The target is a resolvase/invertase-type recombinase catalytic domain-containing protein from Pseudoalteromonas.

Target sequence: MNKQANIVYVLSGYAKCATSNNEKYKLGNKHSIGLLTTDKNYQENLKQLKRFVKELGWESIMFCMVEEVGDVNTLSNNVLISSFIRAQENGQSLVVNDQPITVH

Starting minibinder sequence: MSDEKYERILENLKKYAGDNVEDKGNHIQAHIKIAGLPVIFLAFRETGFPVAIHDSSEDKELELMKIYKKFLKKIEEMN

A model of the two together, with the target as the first chain:
């Protein structure tokens, strides 16, 4: 029996925190983000993908790069592995770098 | 990203842009031009989610994503 995981597209970029009640993130700070999605039509669906990120409390979302991940074993840390699994289960998953971007 | 990948990106960015590249320990910060667009390029050790901070509008986002992907691949694969 062939076992195939969907390709996960990792849309990396940055966004600004739009919520004030989070112990990790300060309102108005920019953070590096990674949106993991199984949507192979992500190029046509960027608005919908950004809406998902906005609903999680982010604004001013800019995607900078995309990578394809077909094999979870190429991922080097547990946060990325967990996010890959969530993307396979739910269609998408957001990872945010806790360190704020302090430039600009 | 792996420490090996981080150090390779850092070394190759310094070849590309010299003194405009700084290793801040947890991330690389480089003030460079990519395809003529001035950007602040960041590559983070822990997540490996690189960003290019720029003033371009959202309607160029897909075009710029292709440009930045090619750029990063070039940096990763430099001799």
């Amino acid at each position: 029996m062939n076992k195939q995981a969907n390709i996960v597209y990792v849309l990396s970029g940055y966004a600004k925190c739009a919520t004030s009640n989070n112990e990790k993130y300060k309102l108005g700070n920019k953070h590096s983000i990674g949106l993991l999605t199984t949507d192979k039509n992500y190029q046509e669906n960027l608005k919908q993908l950004k809406r998902f990120v906005k609903e999680l409390g982010w604004e001013s979302i800019m995607f900078c790069m995309v990578e394809e991940v077909g094999d979870v074993n190429t991922l080097s840390n547990n946060v990325l592995i967990s996010s890959f699994i969530r993307a396979q289960e739910n269609g998408q998953s957001l990872v945010v770098n806790d360190q704020p971007i302090t430039v600009h | 990203m792996s420490d090996e990948k981080y150090e390779r990106i850092l070394e190759n960015l310094k070849k590309y842009a010299g003194d405009n590249v700084e290793d801040k320990g947890n991330h690389i910060q480089a003030h460079i031009k990519i395809a003529g667009l001035p950007v602040i390029f960041l590559a983070f050790r822990e997540t490996g989610f690189p960003v290019a901070i720029h003033d371009s509008s959202e309607d160029k986002e897909l075009e710029l994503m292709k440009i930045y992907k090619k750029f990063l691949k070039k940096i990763e694969e430099m001799n």

All structures and effects on binding described here are computed, and none has been measured.

## Step 1: E58Y

The mutation E58Y, in the binder's second helix, leaves predicted binding about the same. Glu58 only grazes target Lys50, Ile61 and Met62, and the tyrosine finds no lasting partner. Elsewhere, binder Phe41 loses contact with target Met65, and binder Phe49 loses its backbone hydrogen bond to target Ser32, at no evident net cost. The starting design remains the parent sequence, on which the next mutation is made.

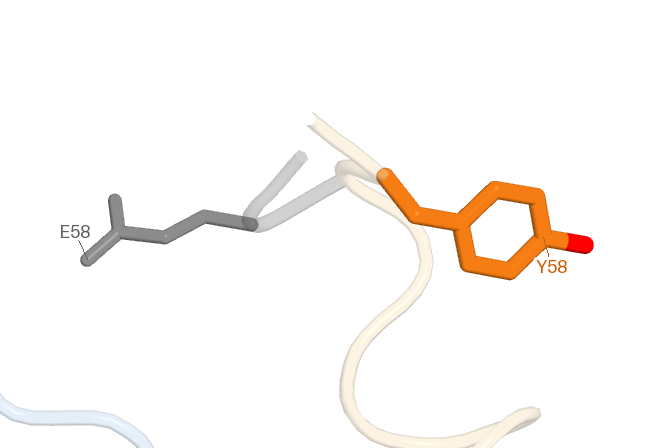
E58Y with the old binder laid onto the new pose, the old side chain in gray and the new in orange; target residues, blue in close-ups, are here too distant to be drawn. In every panel, a dashed line is a polar contact in that particular model; only those that persist from model to model count as bonds in the text.

## Step 2: A52P

A52P, in the binder's fourth strand, is predicted to impair binding. Ala52 lies at the fringe of target Tyr14 and Cys64, whereas the proline rests against Cys64. Binder Phe41 and Phe49 lose the same contacts as in step 1, where the loss is tolerated, so the contacts alone do not explain the result. Proline lacks an amide hydrogen and restricts the backbone, which may suit this strand poorly. Ala52 is retained.

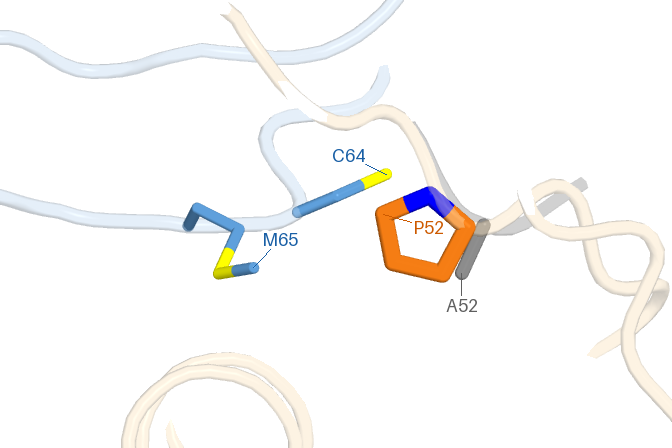
A52P beside target Cys64 and Met65.

## Step 3: E61M

With E61M, in the second helix, the modelled interaction gets weaker. Binder Glu61 forms a salt bridge with target Lys50, lies against Met62 and Phe63, and hydrogen bonds to the Phe63 backbone. Methionine touches the same residues but makes neither polar interaction, which probably accounts for the loss. The bond from binder Phe49 to target Ser32 also disappears, as does the contact of binder Ile53 with target Ile101. The mutation is discarded.

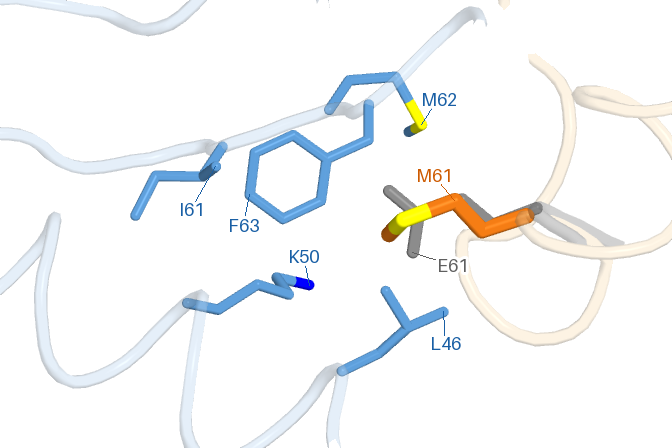
E61M with target Leu46, Lys50, Ile61, Met62 and Phe63.

## Step 4: M65L

M65L, one turn further along the helix, is expected to hurt. The binder's Met65 stretches across target Phe63, Cys64, Met65 and Val66, and leucine keeps these contacts except the one with Val66. Its shorter, branched side chain may follow this surface less well than a flexible methionine. New contacts elsewhere do not compensate: binder Lys5 forms a salt bridge with target Glu67, while binder Lys69 and Leu72 meet target Val66 and Glu67, respectively. The parent sequence keeps methionine.

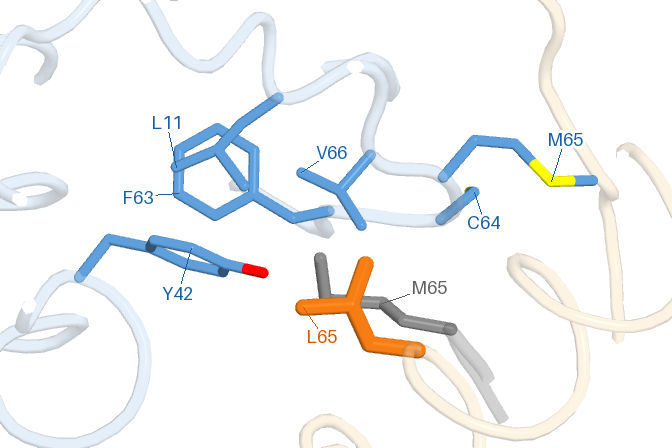
M65L among target Leu11, Tyr42, Phe63, Cys64, Met65 and Val66.

## Step 5: Q29E

Q29E, in the second strand, makes no appreciable difference to predicted binding. Glutamine and glutamate both lean on target Val103. They are similar in size and shape, and a valine side chain offers the new charge no partner, so the contact plausibly depends little on the polar tip. The mutation is not carried forward.

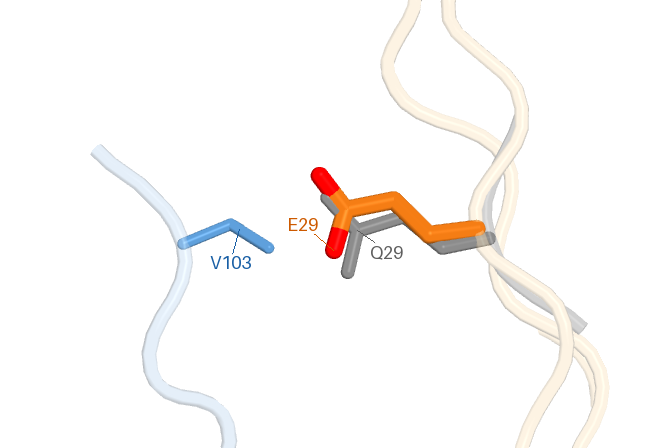
Q29E next to target Val103.

## Step 6: V51T

V51T brings a predicted loss. In the fourth strand, binder Val51 sits against target Gly13, Tyr14 and Ser32. Threonine stays with Gly13 and Tyr14 and adds a hydrogen bond to the Gly13 backbone, but gives up Ser32. The new bond may not repay the cost of taking a hydroxyl out of water and losing a methyl group's packing. Valine stays.

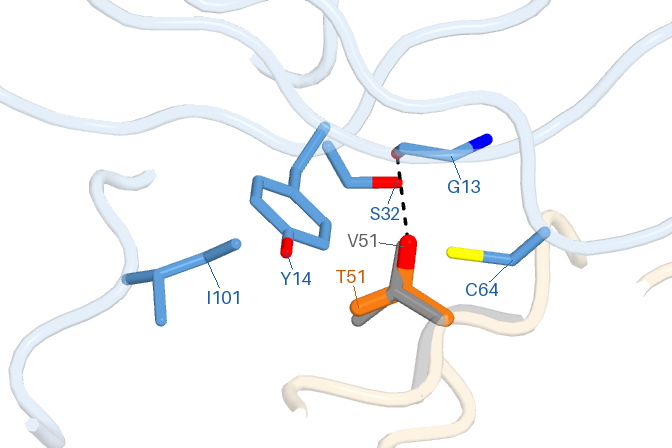
V51T with target Gly13, Tyr14, Ser32, Cys64 and Ile101.

## Step 7: H27N

The modelled interaction is essentially unchanged by H27N, in the second strand. Binder His27 only brushes target Gln99, and the smaller asparagine has no persistent contact. Nearby, binder Gln29 gains a hydrogen bond to the backbone of target Thr102, and binder Leu42 reaches target Val103, without net benefit. Position 27 appears peripheral, and the parent sequence stands.

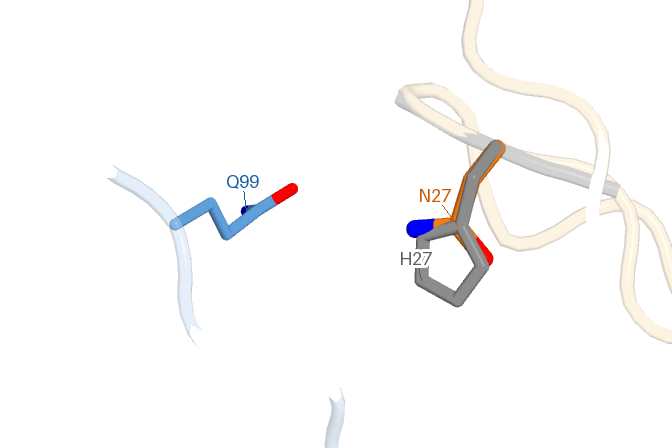
H27N near target Gln99.

## Step 8: K69S

K69S, in the second helix, is predicted to improve binding. Binder Lys69 makes only glancing contact with target Met65 and Val66, whereas serine hydrogen bonds to the Val66 backbone. A short side chain can make such a bond while giving up little freedom of movement, which may be why it suits this site better than a long lysine. Binder Phe44 also gains contact with target Gln99, while binder Met65 loses contact with target Met65. Ser69 becomes part of the parent sequence.

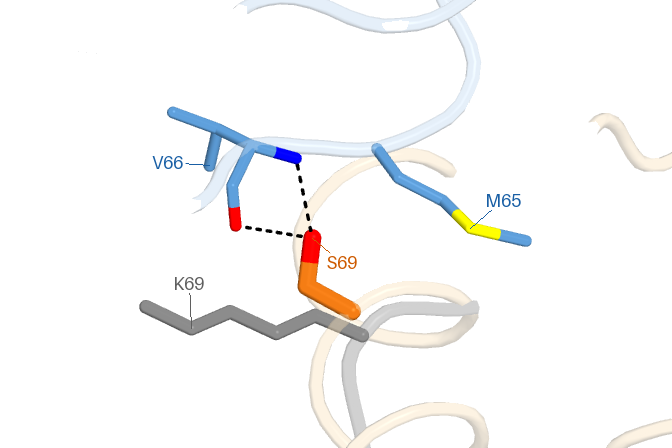
K69S beside target Met65 and Val66.

## Step 9: E61I

E61I weakens the modelled interaction. Isoleucine touches only target Met62, losing the glutamate's salt bridge to Lys50 and both its packing and its hydrogen bond with Phe63. Binder Met65 also parts from target Val66. Taken with step 3, this suggests that binder position 61 depends on its carboxylate, since neither a flexible nor a branched hydrophobic residue can stand in for it. Glu61 is kept.

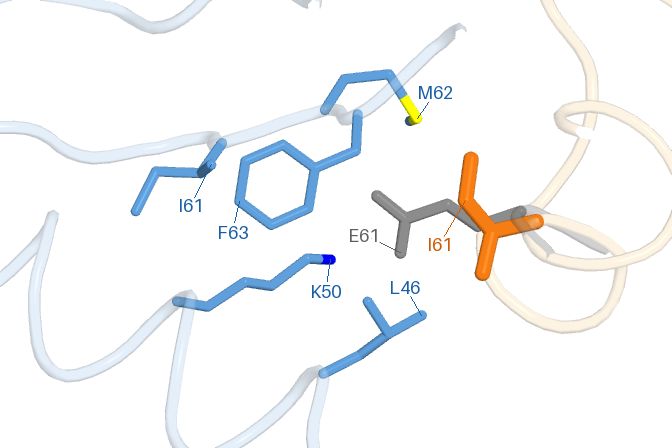
E61I with target Leu46, Lys50, Ile61, Met62 and Phe63.

## Step 10: L72W

L72W, further along the second helix, gives a predicted gain. In the parent sequence, Leu72 lies against target Met65 and Glu67. Tryptophan preserves this packing and adds a hydrogen bond to Glu67. Its indole combines a broad nonpolar face with an NH donor, a likely match for a methionine next to an acidic residue.

Other contacts shift and may contribute. Binder Phe49 and Pro50 settle against target Ser12, with a backbone hydrogen bond from Pro50. Meanwhile, binder His27 and Phe44 let go of target Gln99, and Phe49 loses its bond to target Ser32. Trp72 joins Ser69 in the parent sequence.

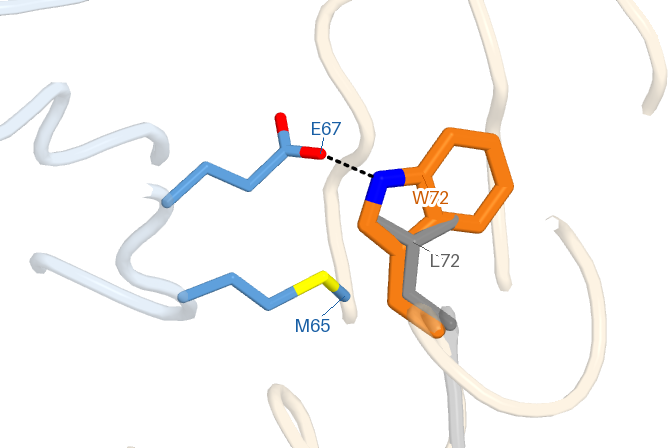
L72W beside target Met65 and Glu67.

## Step 11: F49D

F49D, in the fourth strand, is expected to hurt binding. Binder Phe49 nestles into a largely hydrophobic site formed by target Val10, Ser12, Ile33, Gly34, Leu80 and Val95. Aspartate loses all of this packing and places a negative charge near target Glu67, so lost burial and repulsion probably both count against it. Binder Pro50 also separates from target Ser12, and binder Phe44 from target Asn97, although binder Ile53 gains contact with target Ile101. The mutation is dropped.

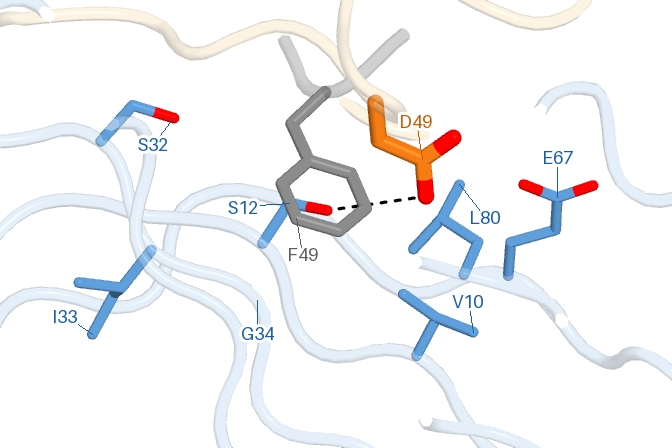
F49D with target Val10, Ser12, Ser32, Ile33, Gly34, Glu67 and Leu80.

## Step 12: E22K

Predicted binding stays level with E22K, in the binder's first strand. Neither glutamate nor lysine keeps any contact with the target, which is consistent with a charge reversal outside the interface. The parent sequence is unchanged.

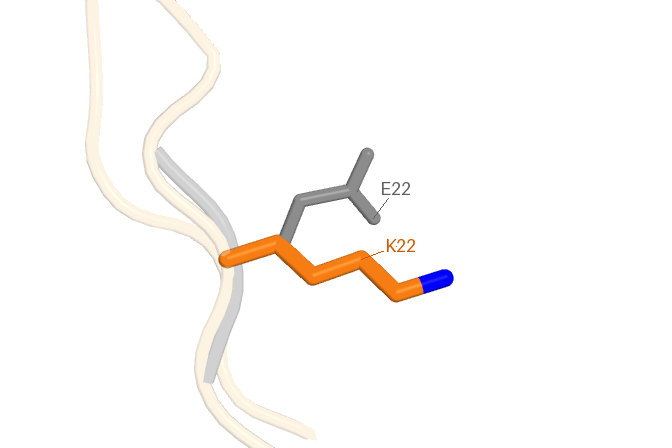
E22K, with no target residue near enough to be drawn.

## Step 13: Q29E

Q29E, now made alongside Ser69 and Trp72, is again predicted to be neutral. Binder Gln29 rests on target Val103, while this time the glutamate only skims it. Since the contact can loosen without a clear penalty, it probably contributes little. Glutamine remains.

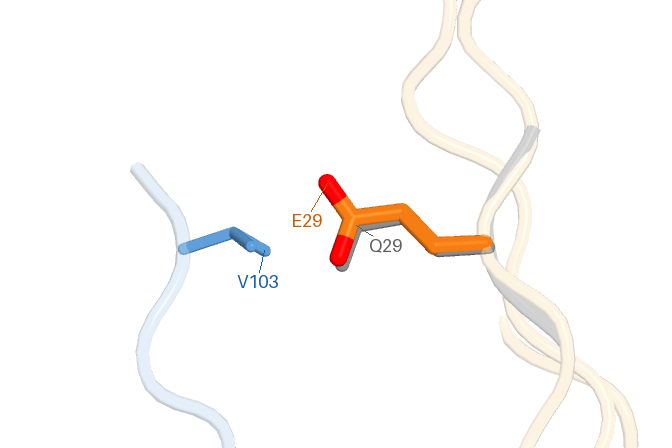
Q29E and target Val103.

## Step 14: E46K

E46K, in the loop between the third and fourth strands, is expected neither to help nor to hurt. The backbone hydrogen bond to target Asn77 survives, and the lysine adds a salt bridge to target Asp98. Binder His27 gains a hydrogen bond to target Gln99, while binder Pro50 loses its bond to target Ser12. These changes may cancel, or a salt bridge from a loop may be worth little in competition with water. The mutation is not adopted.

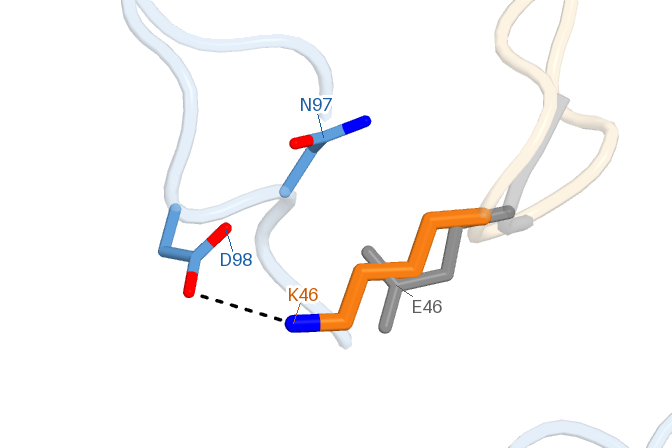
E46K near target Asn97 and Asp98.

## Step 15: L62Q

L62Q, in the second helix, yields no clear predicted gain or loss. Binder Leu62 touches target Gln43 and Leu46. Glutamine keeps the Leu46 contact and hydrogen bonds to the Gln43 backbone, apparently an even exchange of packing for a polar interaction. The parent sequence keeps leucine.

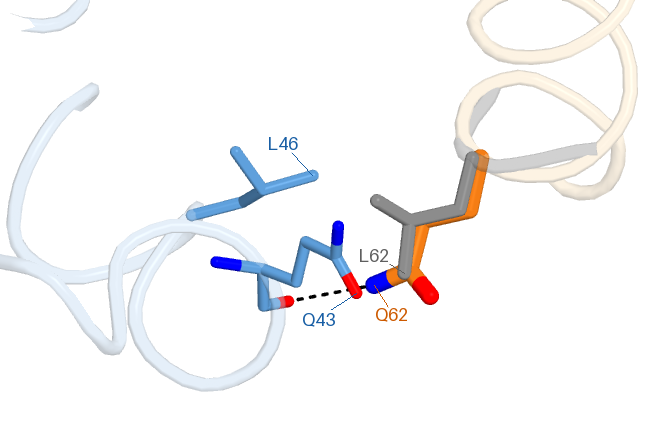
L62Q with target Gln43 and Leu46.

## Step 16: P50V

After P50V, in the fourth strand, the modelled interaction is about as strong as before. Valine keeps the proline's backbone hydrogen bond to target Ser12 and its contact with target Met65, but no longer packs against Ser12. Binder Val51 and Tyr68 gain contacts with target Ile101 and Cys64, respectively. Conversely, binder Phe41 and Ile53 lose target Met65 and Tyr14, and binder Glu58 loses a salt bridge to target Lys50. The rearrangement seems to balance out, suggesting that the proline ring is not essential. P50V is not carried forward.

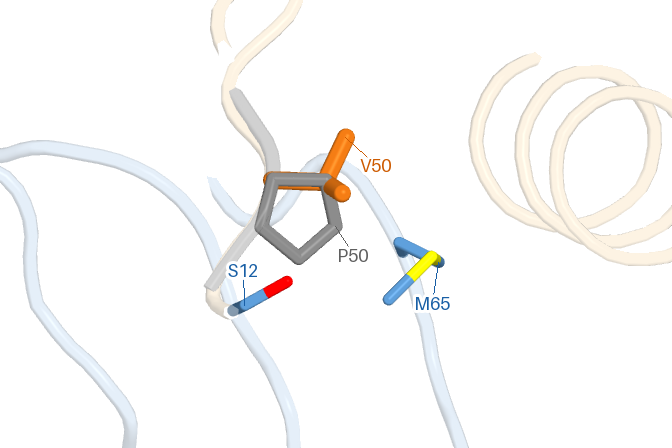
P50V beside target Ser12 and Met65.

## The resulting design and what the target favors

The best design carries K69S and L72W. It is predicted to bind far better than the starting design, and its interface is modelled with confidence.

Final sequence: MSDEKYERILENLKKYAGDNVEDKGNHIQAHIKIAGLPVIFLAFRETGFPVAIHDSSEDKELELMKIYSKFWKKIEEMN

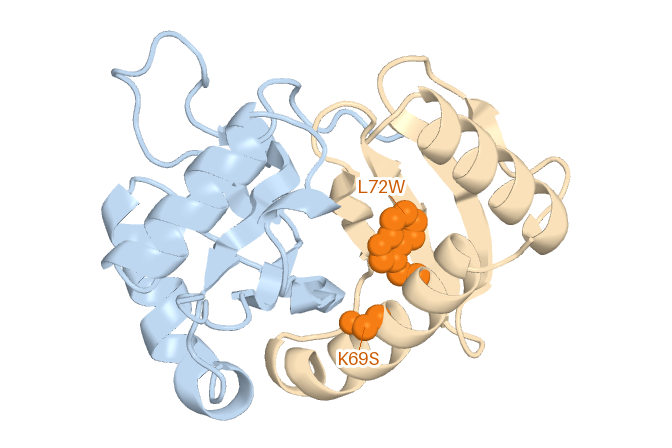
The whole final complex, with the target in pale blue, the binder in pale orange and the changed side chains, Ser69 and Trp72, as orange spheres.

The predictions favor a binder that engages this target chiefly through its fourth strand and second helix. On the strand, they favor a large hydrophobic side chain at position 49, where phenylalanine occupies the site around target Val10, Ile33, Leu80 and Val95, and a nonpolar valine at 51 against target Gly13 and Tyr14.

Along the helix, they favor a mixture of packing and well-placed polar groups. Glutamate at binder position 61 pairs with target Lys50 and the Phe63 backbone, and methionine at 65 spans target Phe63 to Val66. A small hydrogen-bonding serine at 69 meets the backbone of target Val66, and tryptophan at 72 covers target Met65 while bonding to Glu67.

The predictions argue against aspartate at binder position 49, threonine at 51, proline at 52, hydrophobic replacements at 61 and leucine at 65. They are indifferent to the mutations tried at 22, 27, 29, 46, 50, 58 and 62. An extra hydrogen bond or salt bridge does not by itself bring a predicted gain: the favored mutations add a hydrogen bond to target Val66 or Glu67 without giving up close packing at the mutated position.